Engineer: A tryptophan sits on a strand of our target, an RloB domain-containing protein from Pseudomonadota, in a site that mixes hydrophobic and charged side chains. The binder is a nanobody, numbered sequentially rather than by an antibody scheme.

Target: MRRPQRRRIPQRRRLFVGCEGESERGYGAFLTRLIEDQQLAVHLDLVVLQPGGGDPCGIVELAARRIAQKQKSRGEPYDRKIVLLDADRLGAVPERDQRLFQLSRRENIHLVWQRPCHEATLLHHIDGCERLDPQSTAGALRELRRRWNDYQKGMSANRLAERLDLDAVHRAAAVEQDLAVFLTEIGLVR

Starting design: QVQLQESGGGLVQAGGSLRLSCAASERIFDAQIMGWFRQGPGKEREFAAAIFSFGGITYYADSVKGRFTISRDNDKNTVYLQMNSLKPDDTAVYYCAASFISSSPRGGSASGFNYWGQGTQVTVSS

This is the structural model for those sequences.
């Protein structure tokens, strides 16, 4: 009696995804559902980069430390490294902005800038909102809640999936270039 | 001080090829995205191609896709635009651009780029 040969399934590509907060982690978990639905061989390692309230440089420094720690403990490198960041605090300390760009280049970390914040990026997932350009975090949240009245920060993947789908992701990718690069690496876009 | 410097422009016959170079200062080459824009006679400046330092990810305007190739050489702090199958409509001043914060609003928007070269003329004769 011949047993079927057990083939080793190719390991999924592991991507580090640094999340400034729970809202970005929820979004990453929503993307994971789409990855699974599309049967893509990608694993998103979602890592919340707190302590909260850090500037963009501090967040990228923390990301670099967490990447090194996790690569050492797992014994394998990440295929790609991404950090989602709010842009509303850039420019406050120019020397730290230069440091974060130098570090991200050195460590090969792709920065997904959310302008001014995560809620503006979510807004660009909503049909008809692709060209809205809120100038403040409060403005972004207001425009988002006008179209998504029960939106709450830190929504779970299940709650996000009630409103967002693959078409919404494609819409956002058309106007969010940093996000589009990340989504392309996943295989969700082009 | 010149932060981005284009070279390689000139006159070429339709169907021909040309390679543009953009030499960047060490600091500007740390930018997350570098790219090429062009401005034809009587036209607005438009996106042609971009390359991210991350993963070698590239973007192309539909009008040049399949004919133009953007690449980077990290040893020389230089980005290249290889232009093949050139058409008279490709006649333009080509500008190198860079940004540490790639775009919002749109992939290919000039407003998303903070650093610009002086431009190099490409003329495609029929």
């Amino acid at each position: 009696m011949r047993r079927p040969q057990r083939r080793r399934i190719p390991q999924r590509r592991r991507l580090f995804v640094g999340c400034e907060g729970e809202s970005e982690r929820g979004y990453g978990a929503f993307l994971t559902r789409l990855i699974e639905d599309q049967q893509l061989a990608v694993h998103l390692d979602l890592v919340v980069l707190q302590p909260g309230g850090g500037d963009p440089c501090g967040i990228v420094e923390l990301a670099a430390r967490r990447i090194a720690q996790k690569q050492k403990s797992r014994g394998e490198p990440y295929d790609r490294k991404i950090v989602l960041l709010d842009a509303d605090r850039l420019g406050a300390v120019p020397e730290r902005d230069q440091r974060l760009f130098q570090l991200s280049r050195r460590e090969n970390i792709h920065l997904v800038w959310q302008r001014p914040c995560h809620e503006a990026t979510l807004l660009h997932h909503i049909d008809g909102c692709e060209r809205l350009d809120p100038q403040s975090t409060a403005g972004a949240l207001r425009e988002l809640r006008r179209r998504w009245n029960d939106y709450q920060k830190g929504m779970s993947a299940n709650r996000l999936a009630e409103r967002l789908d693959l078409d919404a992701v494609h819409r956002a990718a058309a106007v969010e270039q940093d996000l589009a690069v990340f989504l392309t690496e996943i295989g969700l876009v082009r | 001080q010149v932060q981005l410097q284009e070279s390689g422009g000139g006159l070429v016959q339709a169907g021909g090829s040309l390679r543009l170079s953009c030499a960047a200062s060490e600091r500007i080459f740390d930018a997350q995205i570098m790219g090429w824009f062009r401005q034809g006679p009587g036209k607005e400046r438009e996106f042609a191609a971009a390359i991210f330092s991350f993963g070698g990810i590239t973007y192309y305007a539909d009008s040049v896709k399949g004919r133009f190739t953007i690449s980077r050489d990290n040893d020389k702090n230089t980005v290249y635009l290889q232009m093949n199958s050139l058409k008279p409509d490709d006649t333009a001043v080509y500008y190198c651009a860079a940004s540490f914060i790639s775009s919002s609003p749109r992939g290919g928007s000039a407003s998303g780029f903070n650093y610009w070269g002086q431009g190099t003329q490409v003329t495609v004769s029929s």

Analyst: Every structure and binding change here is a computed prediction, not an observation. Each trial is compared with the baseline, the best design so far.

Engineer: Take F54I/S104R. In CDR2, F54 rests on target R80, I82, H110, V181 and E185; in CDR3, S104 grazes target R115.

Analyst: Predicted binding is essentially unchanged, so the baseline stays. I54 shifts to target N108, I109 and H110. R104 forms a salt bridge with target D133 and hydrogen-bonds to the R115 backbone, but sits near that residue's positive charge. Gains and losses may cancel.

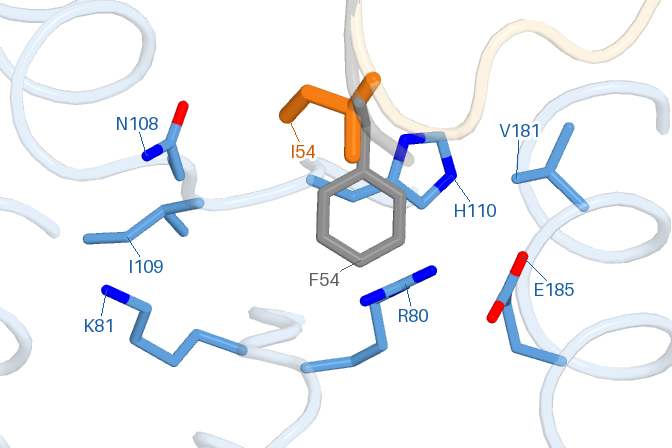
F54I near target N108, H110 and V181, with the old side chain gray, the new one orange and target residues blue. Dashes in these pictures mark polar contacts in a single prediction; a bond that most other predictions lack is treated as absent in the text.

Engineer: And Q32F? In CDR1, Q32 touches target H110 and L111, hydrogen-bonding to the L111 backbone and to D178.

Analyst: It ranks worse, with no reliable pose. Phenylalanine's side chain cannot make those hydrogen bonds, which probably explains the loss.

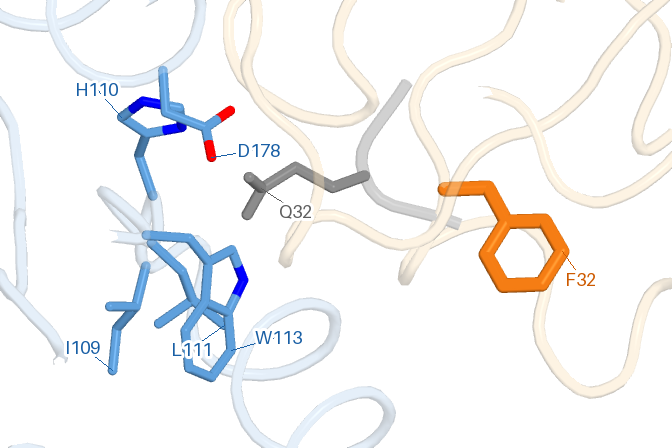
Q32F laid onto the earlier pose, near target H110, L111 and D178.

Engineer: What about F54Y/P105K? F54 has its original contacts, and CDR3's P105 brushes target V175 and E176.

Analyst: The pair is predicted to be beneficial and becomes the baseline. Y54 keeps most of the ring's contacts, trading target I82 for N108, while K105 only skims target H124, L132, D133 and V175. A hydroxyl may suit the partly polar patch, but neither replacement is isolated.

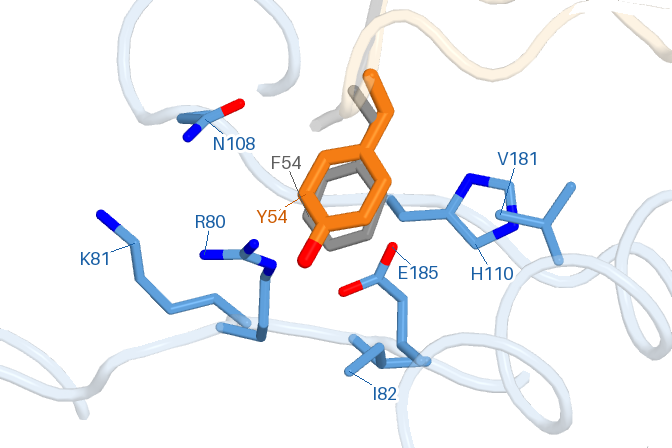
F54Y among target R80, N108, H110, V181 and E185.

Engineer: Next is Y59L/R106M/G107A. CDR2's Y59 now packs against target Q177 and hydrogen-bonds to it. In CDR3, R106 lies near the like-charged target R131, and G107 grazes Q177.

Analyst: That is a large predicted loss, and the pose is uncertain. Losing the tyrosine's hydrogen bond or the glycine's flexibility could outweigh any relief of repulsion.

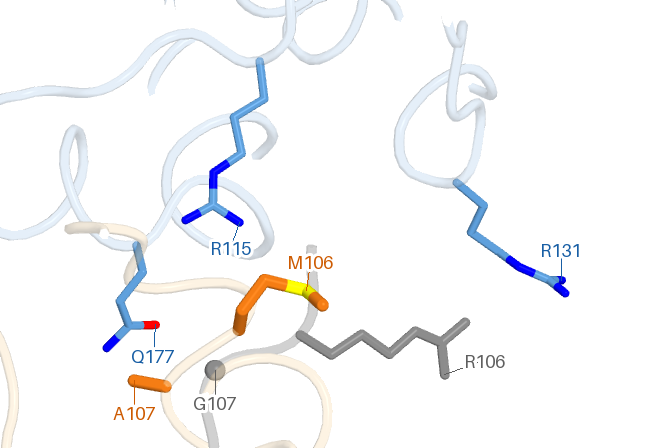
R106M and G107A laid onto the earlier pose, near target R115, R131 and Q177.

Engineer: How does Q32S/S104M/K105R fare? Q32 bonds to target L111 and D178, S104 lies against target R115, and K105 has only its light contacts.

Analyst: It ranks far worse, without a dependable pose. Serine may be too short to reach the glutamine's partners, though any of the replacements could contribute.

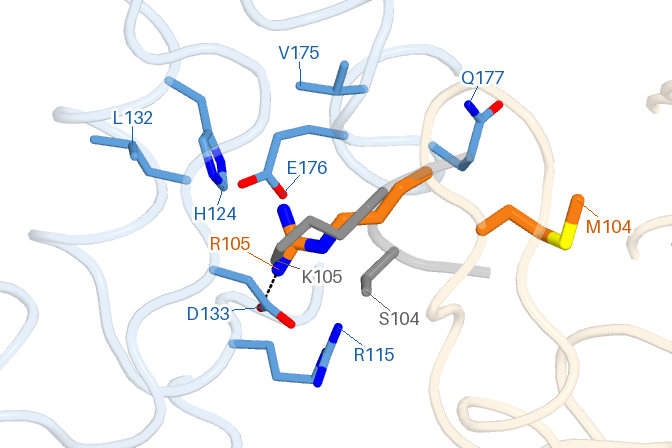
K105R and S104M near target R115, H124 and D133.

Engineer: Consider F52R/Y54W. CDR2's F52 packs against target H110, Q177 and V181, and Y54 covers the patch from target R80 to E185.

Analyst: Predicted binding is improved, and both carry forward. R52 still touches target V181, but adds a salt bridge to D178 and a hydrogen bond to Q177. W54 adds target I109 and hydrogen-bonds to N108, including its backbone. Binder Q32 gains a bond to target W113 but stops packing on L111. Combining packing with polar bonds plausibly suits this surface, although the credit cannot be divided.

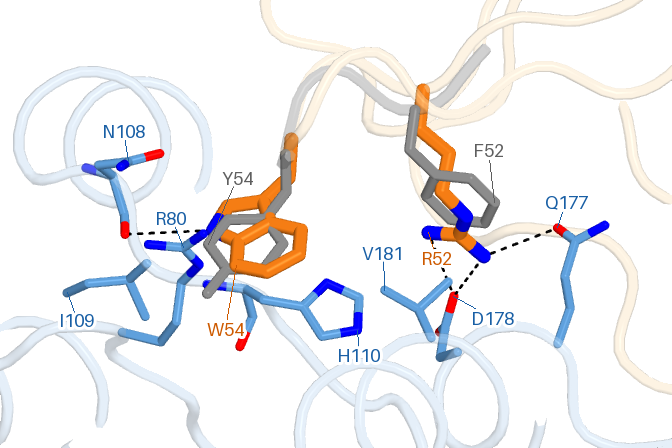
Y54W and F52R beside target N108, H110, Q177, D178 and V181.

Engineer: And R27S alone? CDR1's R27 leans on target Q98.

Analyst: It is predicted to be neutral and is not kept. Serine hardly reaches Q98, suggesting that this contact contributes little.

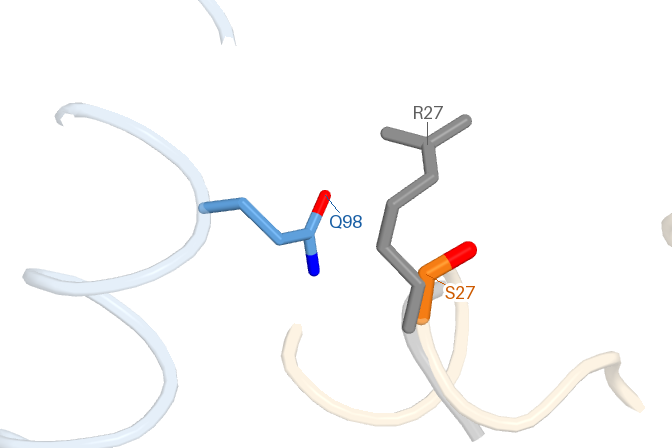
R27S beside target Q98.

Engineer: Now W54H/S104W. W54 packs broadly and bonds to target N108, while S104 just brushes target Q177.

Analyst: The pair is computed to be strongly unfavorable, and no trustworthy pose emerges. Histidine offers less surface, and tryptophan may crowd CDR3; either could be responsible.

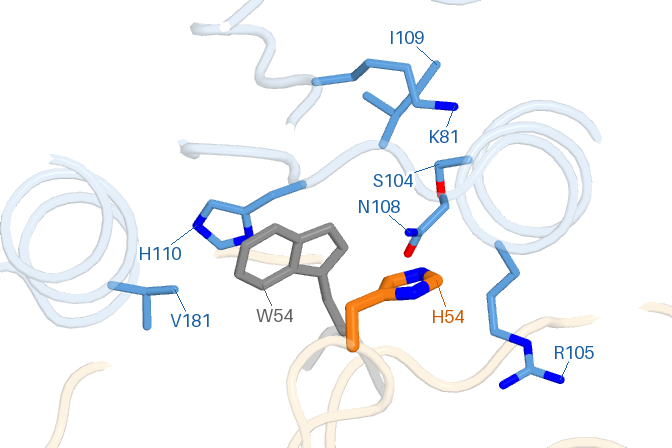
W54H laid onto the earlier pose, near target N108, I109, H110 and V181.

Engineer: What of W54F/K105P, restoring the starting residues? W54 has those same contacts, and K105 skims target E130, D133 and A174 through E176.

Analyst: Predicted binding is reduced. F54 covers the same patch without bonding to target N108, and P105 only grazes target Q177. Binder Q32 and R52 lose their bonds to target W113 and Q177. Lost hydrogen bonds, or lost positive charge near acidic residues, may account for it.

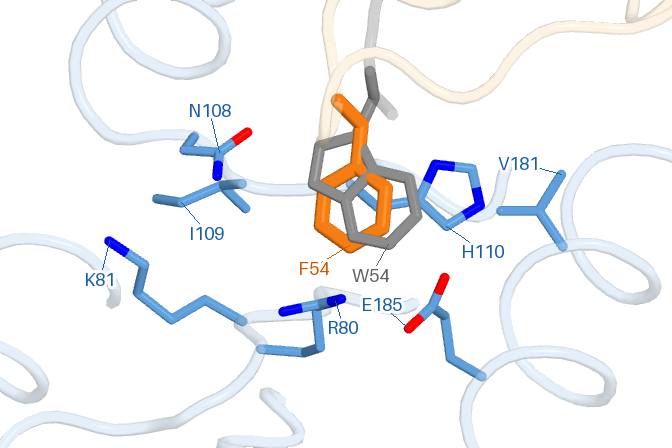
W54F among target R80, N108, H110, V181 and E185.

Engineer: Then Q32L/I101Y/S102R? Q32 touches target F101 and bonds to W113 and D178. In CDR3, I101 packs against target L90, W113 and R115, and S102 bonds to D178.

Analyst: This ranks far worse, with no settled pose. It removes side chains that bond to target D178 and adds bulk to CDR3, both plausible costs.

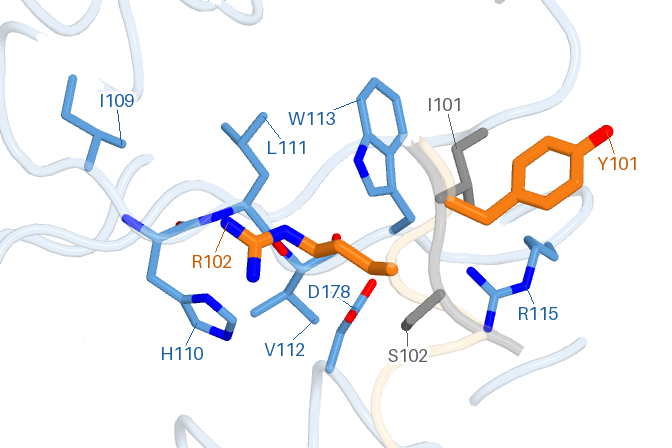
S102R and I101Y laid onto the earlier pose, near target W113, R115 and D178.

Engineer: How about Y59R/S102E? Y59 rests on target Q177, and S102 bonds to target D178.

Analyst: The predicted loss is large. R59 scarcely touches Q177, and E102 instead makes a backbone hydrogen bond to target R115. Binder Q32 and R52 again lose their bonds to target W113 and Q177. An acid near D178 may be repelled, disturbing its neighbors.

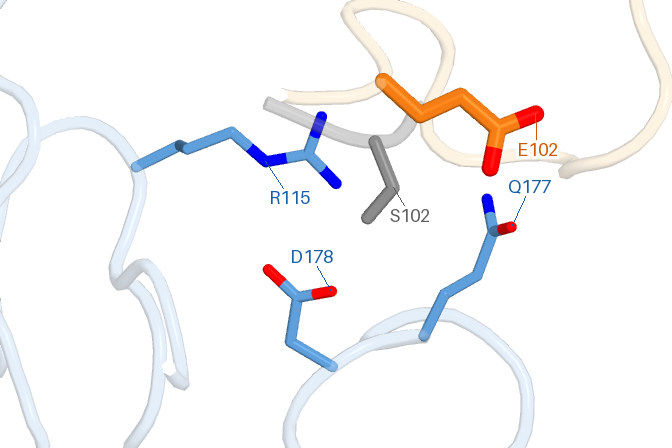
S102E near target R115, Q177 and D178.

Engineer: What does F100I do? CDR3's F100 packs against target F101.

Analyst: Predicted binding is sharply reduced, and the pose becomes unreliable. Isoleucine is also hydrophobic, so the shape of the phenyl ring probably matters.

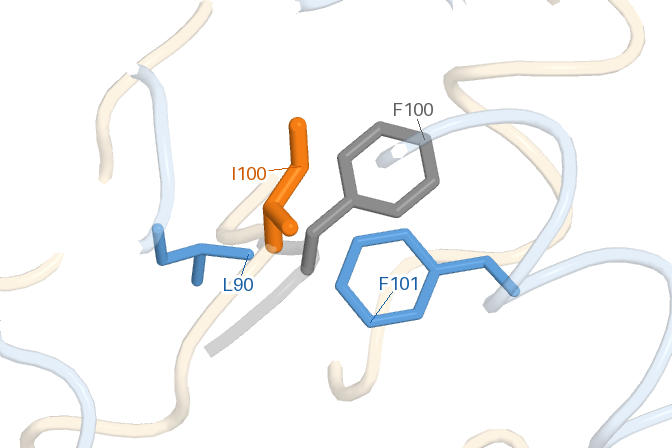
F100I near target L90 and F101.

Engineer: And I101L/S102D? I101 sits against target L90, W113 and R115, with S102 bonded to target D178.

Analyst: They are predicted to be strongly deleterious, leaving no clear pose. Another acid beside D178 fits the repulsion idea, but leucine's different branching could also matter.

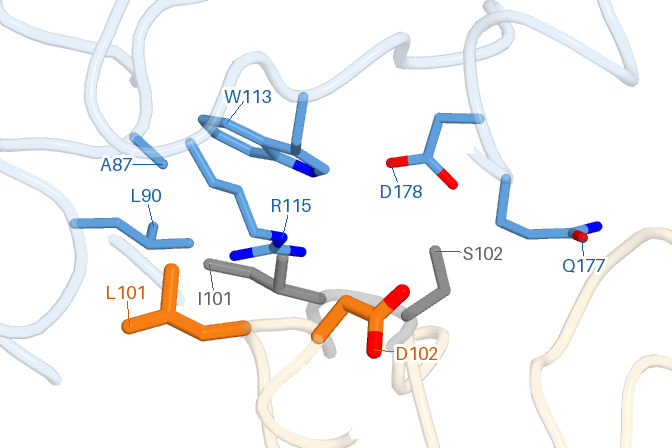
I101L and S102D near target L90, W113, R115 and D178.

Engineer: Take K105R by itself. Binder K105 makes only glancing contacts, including target D133 and E176.

Analyst: It is computed to be favorable and joins the baseline. Binder R105 packs against target R115, H124 and E176 and forms a salt bridge with D133. Its reach and broad charged tip apparently outweigh the nearby positive R115. The earlier loss involving K105R therefore probably came from its companions or that different baseline.

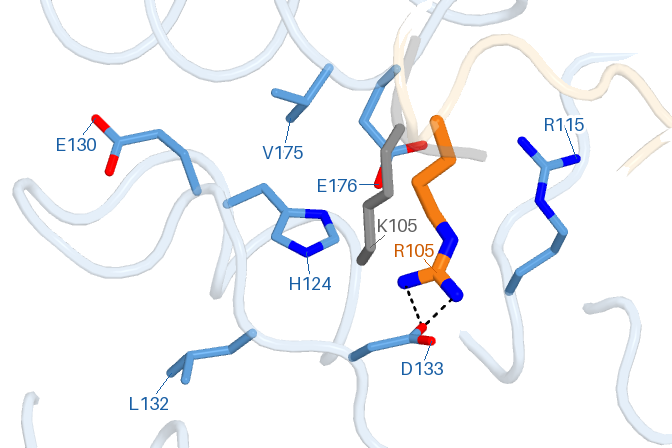
K105R among target R115, H124, D133 and E176.

Engineer: Next, R27L/I101P. R27 touches target Q98, and I101 still lies on target L90, W113 and R115.

Analyst: The combination ranks far worse, with no credible pose. Proline restricts the backbone and leucine removes a charge, but the contacts cannot identify the cause.

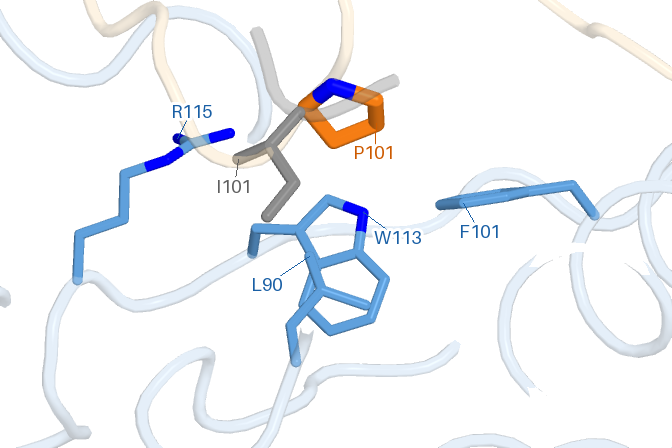
I101P near target L90, F101, W113 and R115.

Engineer: What about R105H? The binder's arginine bridges to target D133 and packs on R115, H124 and E176.

Analyst: It is computed to be unfavorable. H105 retains only a contact with D133, without the salt bridge, probably because histidine is shorter and mostly uncharged.

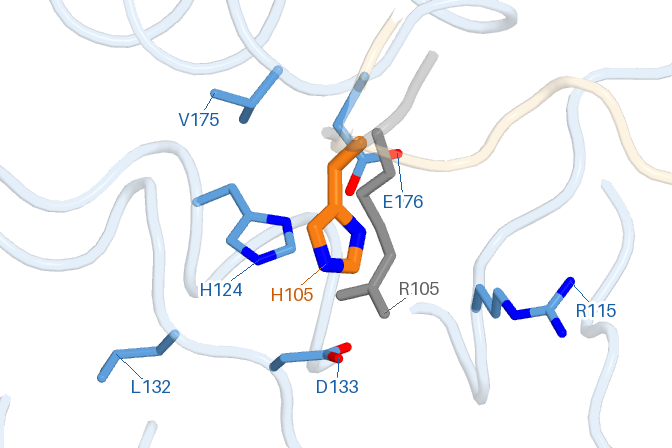
R105H near target R115, H124, D133 and E176.

Engineer: Now W54Y/I101P/G108L. W54 bonds to target N108 and covers its patch, I101 touches target L90, W113 and R115, and CDR3's G108 has no lasting contact.

Analyst: This is a predicted gain, giving a new baseline. Y54 keeps its packing except on target R80, but loses the N108 bonds. P101 rests on target F101 and W113, and L108 reaches target Q177. Binder Q32 loses its contacts with target F101 and W113, and binder R105 stops packing on E176. New packing and a stiffer loop may compensate. Since I101P also appeared in a large loss, its effect seems to depend on its companions.

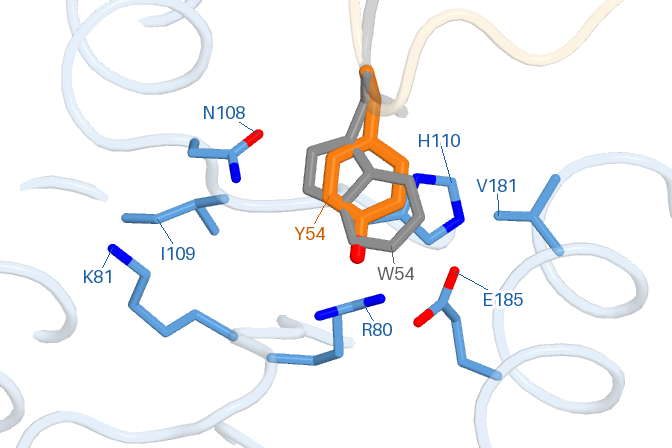
W54Y among target N108, I109, H110, V181 and E185.

Engineer: And D30E/Y59S/F100Y? CDR1's D30 touches target Q102 and forms a salt bridge with target R105. Y59 grazes target Q177 and V181, and F100 packs on target F101.

Analyst: Predicted binding is greatly reduced. E30 preserves the aspartate's contacts, S59 makes no steady ones, and Y100 leaves F101 and merely brushes target Q98. Binder P101 loses target W113, and CDR3's backbone bonds to target R115 rearrange. Disrupted aromatic packing is a likely cause, consistent with F100I, though not isolated here.

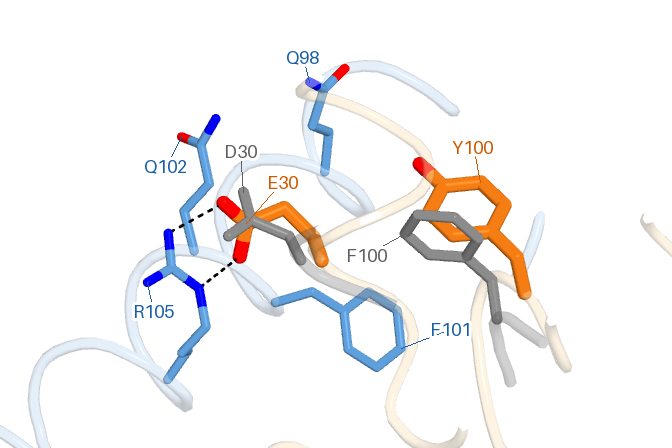
D30E and F100Y near target Q98, F101, Q102 and R105.

Engineer: Which design is best overall?

Analyst: The baseline set by W54Y/I101P/G108L. Relative to the start it carries F52R/F54Y/I101P/P105R/G108L, and it ranks far better, with a confidently predicted interface.

Final design: QVQLQESGGGLVQAGGSLRLSCAASERIFDAQIMGWFRQGPGKEREFAAAIRSYGGITYYADSVKGRFTISRDNDKNTVYLQMNSLKPDDTAVYYCAASFPSSSRRGLSASGFNYWGQGTQVTVSS

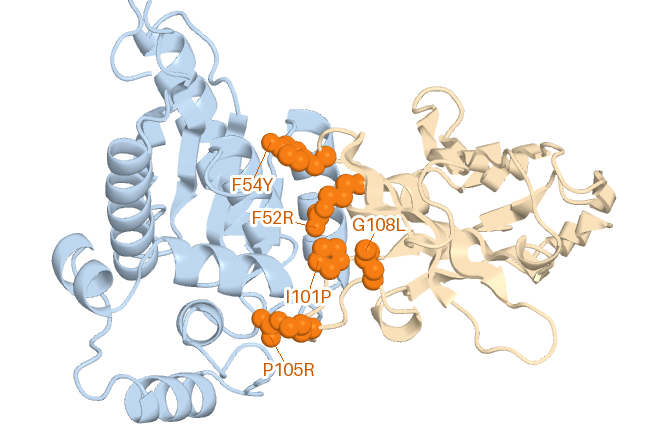
The final complex, with the target pale blue, the binder pale orange and side chains that differ from the start as orange spheres.

Engineer: So what does this target want from a binder?

Analyst: The predictions favor hydrophobic packing supported by well-placed charges. Binder F100 and P101 cover target F101 and W113, with phenylalanine preferred at 100, while the backbones of S102 and S104 bond to target R115. Tyrosine or tryptophan at 54 suits the patch around target H110 and V181, and L108 adds contact with target Q177.

They also favor arginine at binder 52, facing target D178, and at binder 105, whose salt bridge is with target E176 in the final model rather than D133. Binder D30 pairs with target R105. The clearest single-replacement evidence is for F100 and the binder's R105; most other preferences rest on combinations.

The predictions argue against phenylalanine in place of binder Q32, isoleucine at 100 and histidine at 105. Less certainly, they disfavor other replacements of Q32, replacing Y59 and putting a charged side chain at 102, especially an acid near target D178.